Editing a nanobody against a protein-disulfide reductase

The target is a protein-disulfide reductase from Ecdysozoa.

Target sequence: DKVVGLYFSAHWCPPCRQFTPVLRDFYGELEDSGEFEVVFVSFDRSEADLKKYMDEAHGDWYYVPFGSPKIQELATKYGVSGIPALIIIKGDGKEITKNGRADVQGKPPKAALSAWKAA

Starting nanobody, numbered sequentially like the target: QVQLVESGGGVVQPGRSLRLSCAASGFTFSNGRMGWYRQAPGKQRELVASIYVYDGKTNYADSVKGRFTISRDNSKNTMYLQMNSLKPEDTAVYYCAKKLVSDELRSRRYWGQGTQVTVSS

Here is the predicted structure of the unmutated complex.
């Protein structure tokens, strides 16, 4: 029953590094409510880079393990062609919006969450 | 093994100050968010202040803004809460906490044992 943000990102990507702290702060406002979760889907080129990126900028959210076939599976399923991308889905995997990045940047966190839950 | 140990609690009169410490071990202190929570008798545990360890960005509950300051010393693996202008409603057990996330499936929030702060005349 949670809303999930699939966050496609990588440390080598400068716009990703700019957006990640914004998402971190957004998530921090919603984290204790239990209604919103983020899963980092990394396009980093090594596990060390993935972990370093999370250590430096990320919120305390989940990630797909480095090397998992789920990385490409998720990118294909949701049509991700560029990063950063934040795809908002329901807990069952149904896509709510591909515009999560814009929503995070343009709305207060509770308003964004309410809009996602109403979709 | 993850350990969080709070200290610095006590009994003080309204208007006085206390400084809490949280010594951390068993995980990489340089990442993520750490927080101070409090729980008054009969109430749910609530977030008081948090800090992102890497860049030092802080957040505060409205009830403590301007009175409490969270900080950390990464070289000592220690987080602090400076509590000024204490009020009777600040009376609670104060806990430090850290959420640790494993790969895709599990997270766990770790808590210290707590330190009692009592503000009374």
């Amino acid at each position: 029953d949670k809303v999930v943000g699939l966050y496609f990102s990588a440390h080598w990507c400068p716009p990703c590094r700019q957006f990640t702290p914004v998402l971190r702060d957004f998530y921090g406002e919603l984290e204790d409510s239990g209604e919103f979760e983020v899963v980092f889907v990394s396009f980093d080129r090594s596990e060390a880079d993935l972990k370093k990126y999370m250590d430096e900028a990320h919120g305390d959210w989940y990630y797909v393990p480095f090397g998992s076939p789920k990385i490409q599976e998720l990118a294909t399923k949701y049509g991700v062609s560029g990063i950063p991308a934040l795809i908002i889905i329901k807990g069952d995997g149904k896509e709510i919006t591909k515009n999560g990045r814009a929503d995070v940047q343009g709305k207060p966190p509770k308003a964004a969450l309410s809009a996602w839950k109403a979709a | 093994q993850v350990q969080l140990v709070e200290s610095g609690g006590g009994v003080v009169q309204p208007g006085r100050s206390l400084r809490l410490s949280c010594a951390a071990s068993g995980f990489t202190f340089s990442n993520g968010r750490m927080g101070w929570y409090r729980q008054a008798p009969g109430k749910q545990r609530e977030l008081v202040a948090s800090i992102y360890v890497y860049d030092g960005k802080t957040n505060y509950a409205d009830s403590v803004k301007g009175r409490f300051t969270i900080s950390r010393d990464n070289s000592k693996n220690t987080m602090y809460l400076q509590m000024n202008s204490l009020k009777p409603e600040d009376t609670a057990v104060y806990y430090c906490a850290k959420k640790l996330v494993s790969d895709e499936l599990r997270s766990r929030r770790y808590w210290g044992q707590g330190t009692q702060v009592t503000v009374s005349s």

Every structure and binding effect described here is computed, not measured.

The first candidate changes the binder's N to T at position 31 and Y to R at position 52. N31, in CDR1, hydrogen-bonds to target D55, while Y52, in CDR2, lies against target R24 and bonds to its backbone. Does this pair help or harm binding?

Prediction: It harms, severely, and the starting design remains the incumbent. No reliable pose emerges. An arginine beside target R24 may be repelled, but either edit could be responsible.

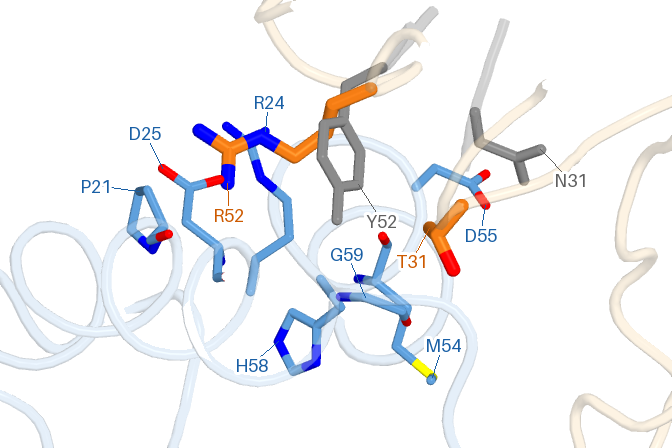
N to T at 31 and Y to R at 52 near target R24 and D55, with old side chains gray, new ones orange and target residues blue. Each close-up shows one of several predicted models, with close polar atoms joined by dashes; the text follows the consensus of the predictions, so the two can differ.

Binder D55, in CDR2, forms a salt bridge with R24 on a target helix. How does D to W at position 55 compare with the incumbent?

Prediction: It probably underperforms by a wide margin, and the binder cannot be placed with confidence. Tryptophan removes the charge that pairs with R24 and adds bulk, either of which could explain the loss.

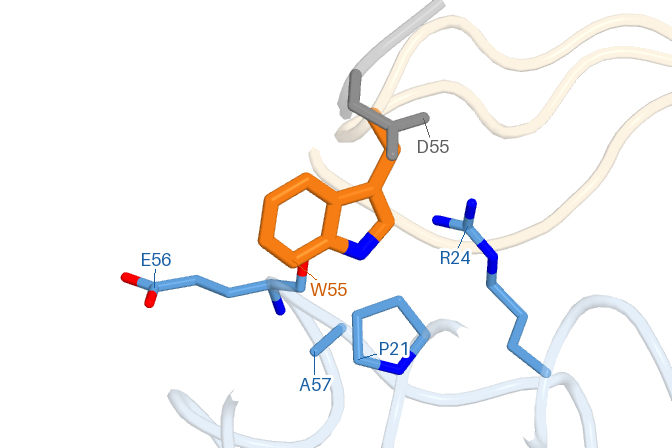
D to W at binder position 55, near target R24 and E56.

Binder R33, in CDR1, pairs with target E31 and hydrogen-bonds to G28 and D60. Will R to N at position 33, with D to Y at position 55, the partner of target R24, let the binder engage more strongly?

Prediction: No, far less strongly, and without a dependable pose. Two salt-bridging side chains become neutral at once, a plausible cause, though their shares cannot be separated.

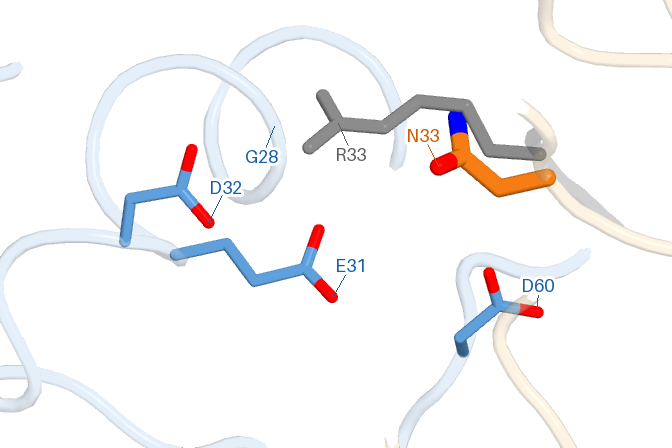
R to N at 33, among target G28, E31, D32 and D60.

Now take Y to H at position 54, where the binder's tyrosine rests on target E56, with D to R at position 55, opposite target R24. Is a colleague right to expect poorer binding?

Prediction: Yes, much poorer. The pose is uncertain, but an arginine facing R24 would likely turn attraction into repulsion. Tryptophan, tyrosine and arginine at binder position 55 all accompany large losses, suggesting that the acid matters, although only tryptophan is tested alone.

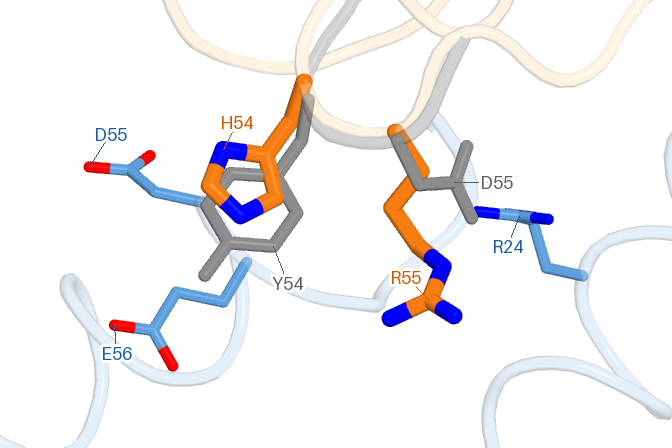
Y to H at 54 and D to R at 55, near target R24, D55 and E56.

Binder K57, in CDR2, lies against target D25 and forms a salt bridge with it. What is your call on K to D at position 57: keep, cut or indifferent?

Prediction: Indifferent; binding is about flat, and K57 stays. The aspartate sits close to the like charge of target D25 but finds a salt bridge with R24. With opposite charges side by side on this helix, the new pairing may offset the cost.

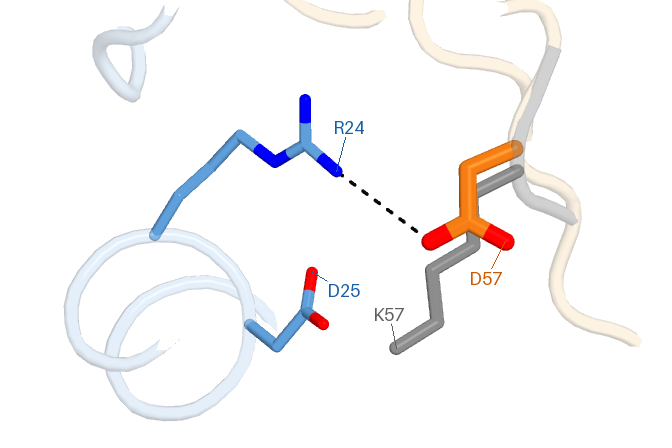
K to D at 57, beside target R24 and D25.

In CDR3, binder D103 rests against target Y63, and S107 touches and hydrogen-bonds to target Y62. Do D to Y at position 103 and S to P at position 107 help or harm?

Prediction: They help greatly, and this candidate becomes the incumbent. P107 nestles against target loop residues D60, W61 and Y62, while Y103 only grazes K51. Binder R106 gains contact with Y62, though K98 loses its bridge to D60 and V101 leaves W61 and Y62. Proline may stiffen CDR3 while offering a nonpolar ring to the aromatics, but neither edit is isolated.

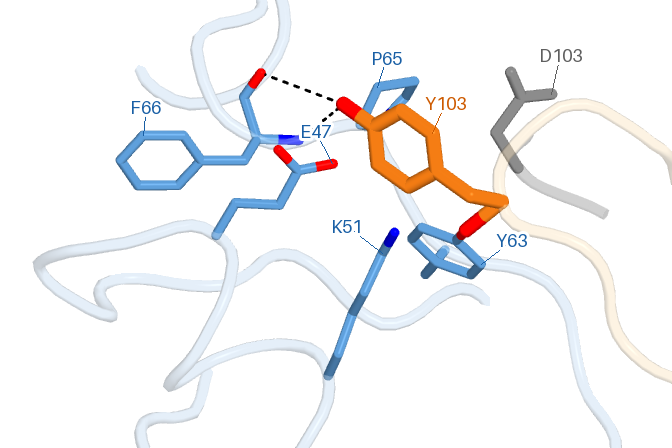
D to Y at 103, near target K51, Y63 and P65.

Binder Y54 still leans on target E56. How does Y to R at position 54 measure up against the new incumbent?

Prediction: It probably outperforms it, and the edit is carried forward. R54 keeps the contact with E56 and adds a hydrogen bond to the backbone of target D55, while binder R33 gains a salt bridge with target D32. A long, positive hydrogen-bond donor plausibly suits this acidic stretch of helix.

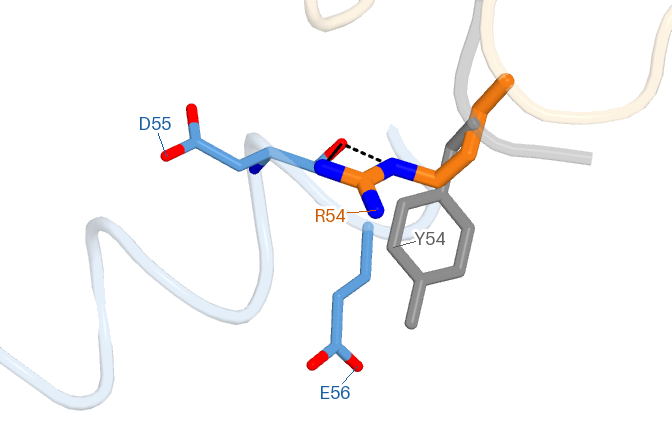
Y to R at 54, beside target D55 and E56.

Binder R106, in CDR3, lies against target Y62. Will R to V at position 106 make the binder hold more strongly?

Prediction: No, about as strongly, so R106 stays. Valine touches Y62 too, which suggests that this contact needs some nonpolar surface more than it needs a charge.

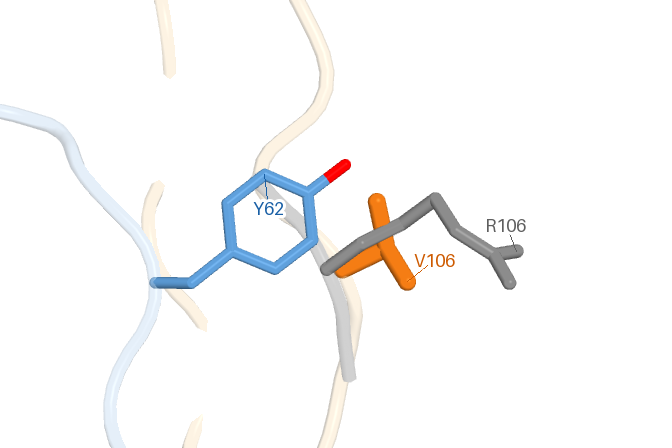
R to V at 106, beside target Y62.

Consider N to D at position 31, where the binder hydrogen-bonds to target D55, together with R to L at position 106, against target Y62. A colleague thinks this candidate binds more poorly. Do you agree?

Prediction: Your colleague is right, and the loss is large. D31 still touches target D55, but now acid faces acid, while L106 keeps the contact with Y62. Since valine is tolerated at 106, repulsion at 31 is the likelier cause.

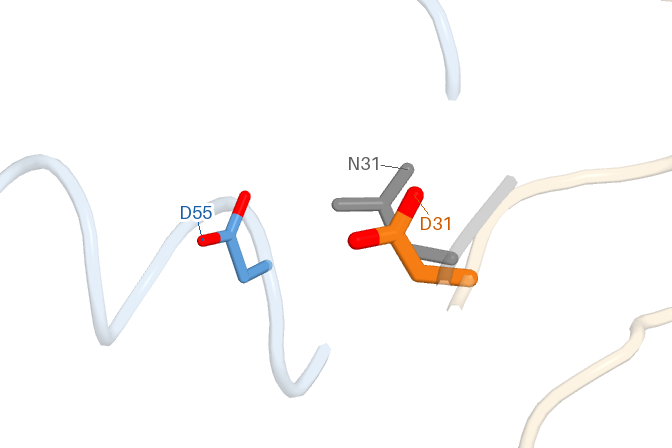
N to D at 31, beside target D55.

Binder P107 sits against target D60, W61 and Y62. Is P to L at position 107 one to keep, one to cut, or a matter of indifference?

Prediction: Cut; binding worsens. Leucine reaches the same residues, but binder V101 loses touch with target D60 and Y63, and R54 loses its bond to the target backbone. Proline's restraint on the loop may be what leucine cannot supply.

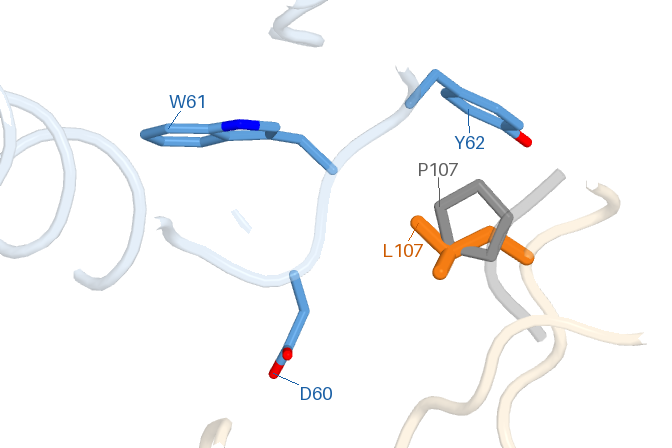
P to L at 107, with target D60, W61 and Y62.

Binder L105, in CDR3, has no consistent contact with the target. Does L to G at position 105 help or harm?

Prediction: It helps, and G105 joins the incumbent. Its backbone hydrogen-bonds to the backbone of target Y63, and binder R33 now also rests against target E31. Glycine can adopt angles that are difficult for leucine, which may let the two main chains meet.

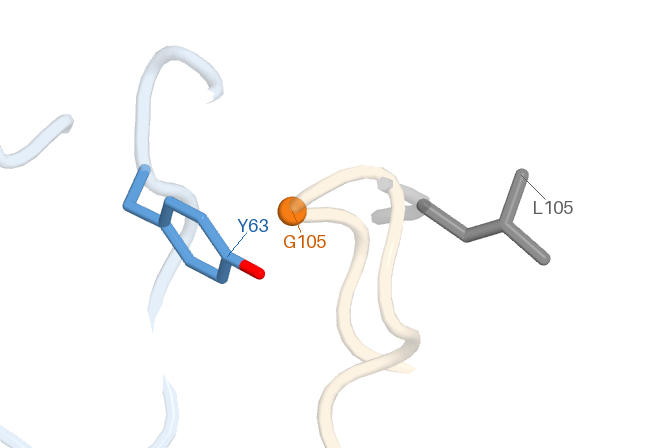
L to G at 105, beside target Y63.

Binder S102 now bonds through its backbone to target Y63, and P107 lies on target W61 and Y62. How does S to W at position 102, with P to M at position 107, compare with the incumbent?

Prediction: It probably falls far short. The binder shifts on the target: W102 only brushes Y63, M107 retains just Y62, and binder K57 comes near the like charge of target R24. Added bulk and the missing proline may both disturb the loop.

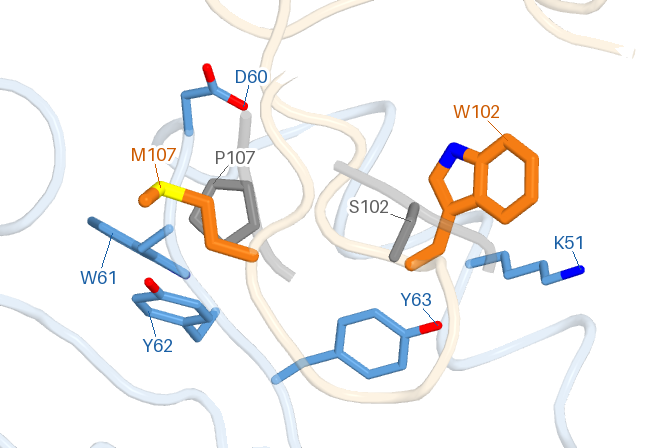
S to W at 102 and P to M at 107, near target W61, Y62 and Y63.

Binder R54 rests on target E56, while E104, in CDR3, skims target Y63 and P65. Will R to Y at position 54 and E to D at position 104 strengthen binding?

Prediction: No, it stays about the same, and the incumbent stands. Y54 contacts target E56 and A57, and D104 remains peripheral. Binder K98 regains its bridge to D60, but R33 loses its bridge to D32 and its close fit against E31, and Y52 loses its bond to R24. These trades may cancel, so arginine's earlier advantage at 54 may depend on context.

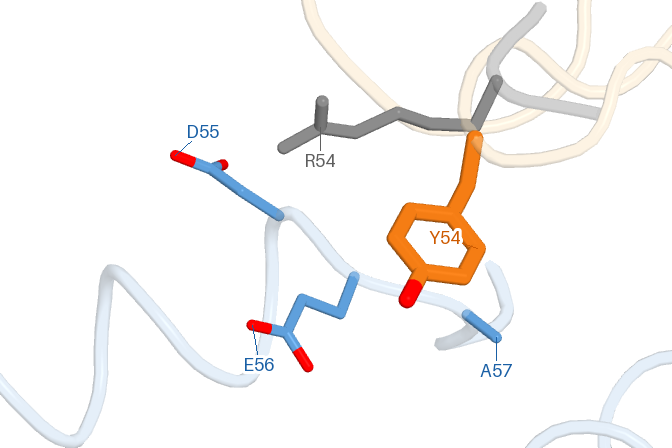
R to Y at 54, near target D55, E56 and A57.

Binder G32, in CDR1, just reaches target D60, and K57 pairs with target D25. Given G to D at position 32 and K to R at position 57, is a colleague right to suspect weaker binding?

Prediction: Yes, far weaker, with no trustworthy pose. Arginine preserves the charge at 57, where even aspartate was tolerated, so suspicion falls on binder position 32. An acid there could crowd the loop or repel target D60.

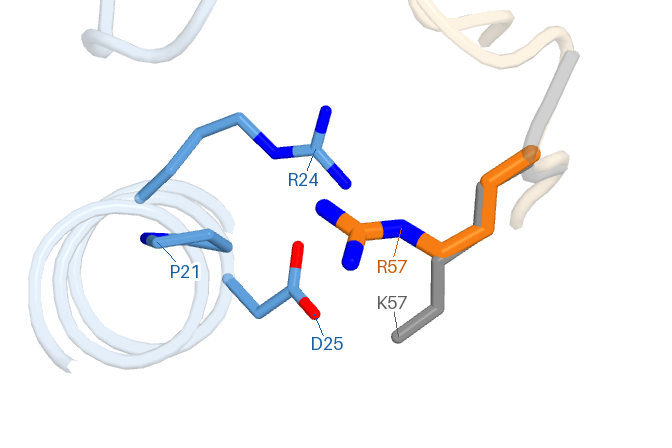
K to R at 57, near target R24 and D25.

Binder E104 makes only glancing contact with target Y63 and P65. What about E to Y at position 104: keep, cut or indifferent?

Prediction: Indifferent; binding hardly moves, and E104 stays. Tyrosine meets the same residues just as lightly, suggesting that this side chain contributes little.

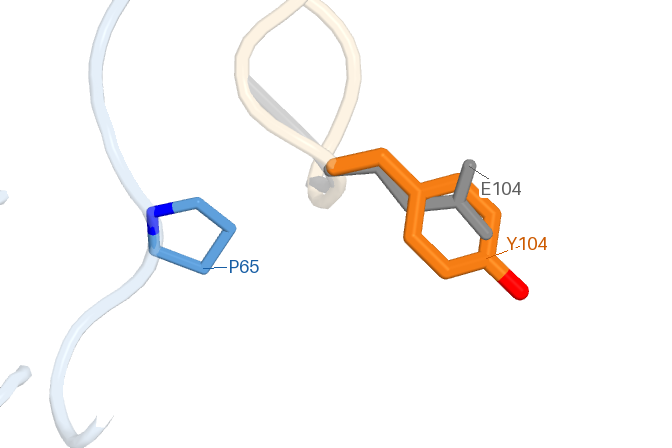
E to Y at 104, beside target P65.

Binder R33 forms salt bridges with target E31 and D32 and a backbone hydrogen bond to D60. Does R to Y at position 33 help or harm?

Prediction: It harms, badly. Y33 keeps the bond to D60, rests on target R24 and bonds to its backbone, while binder Y52 switches its hydrogen bond from R24 to target H58. The salt bridges are gone, and the new contacts apparently cannot replace them, consistent with the earlier candidate carrying asparagine here.

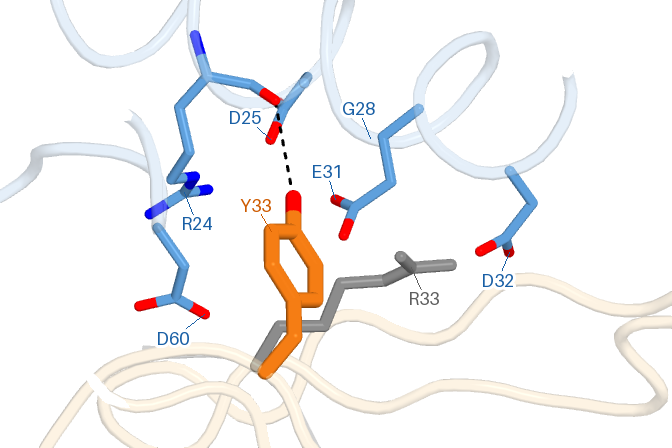
R to Y at 33, among target R24, E31, D32 and D60.

The best design overall carries Y to R at position 54, D to Y at 103, L to G at 105 and S to P at 107. Its interface is modelled with confidence, and it is predicted to bind far better than the start.

Final sequence: QVQLVESGGGVVQPGRSLRLSCAASGFTFSNGRMGWYRQAPGKQRELVASIYVRDGKTNYADSVKGRFTISRDNSKNTMYLQMNSLKPEDTAVYYCAKKLVSYEGRPRRYWGQGTQVTVSS

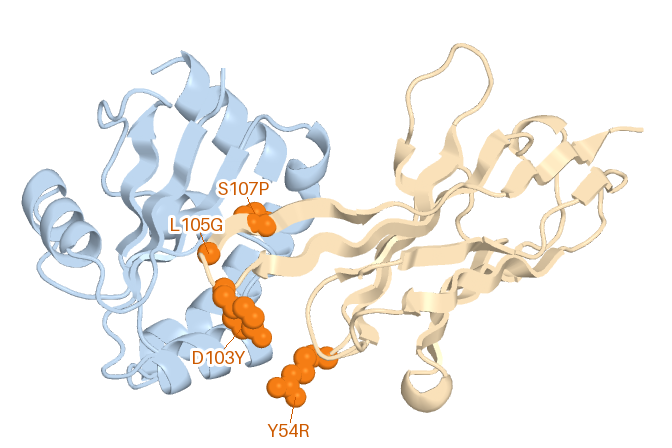
The whole final complex, with the target pale blue, the binder pale orange and side chains that differ from the start as orange spheres.

What, then, does this target want? The predictions favor matched charges along its helices: binder R33, K99 and R109 at the acidic patch of target E31 and D32, and an acid at binder position 55 facing target R24, with Y52 alongside. They favor a neutral hydrogen-bonding side chain at binder position 31 and, less firmly, arginine at 54.

Against the target loop from D60 to Y63, shape seems to count most. The predictions favor glycine at binder position 105 for backbone pairing and proline at 107 against the aromatics, while positions 57, 104 and 106 tolerate the single edits tried. They argue against replacing binder R33, D55 or P107 and, on the evidence of paired edits, against acids at 31 or 32 and perhaps bulk at 102.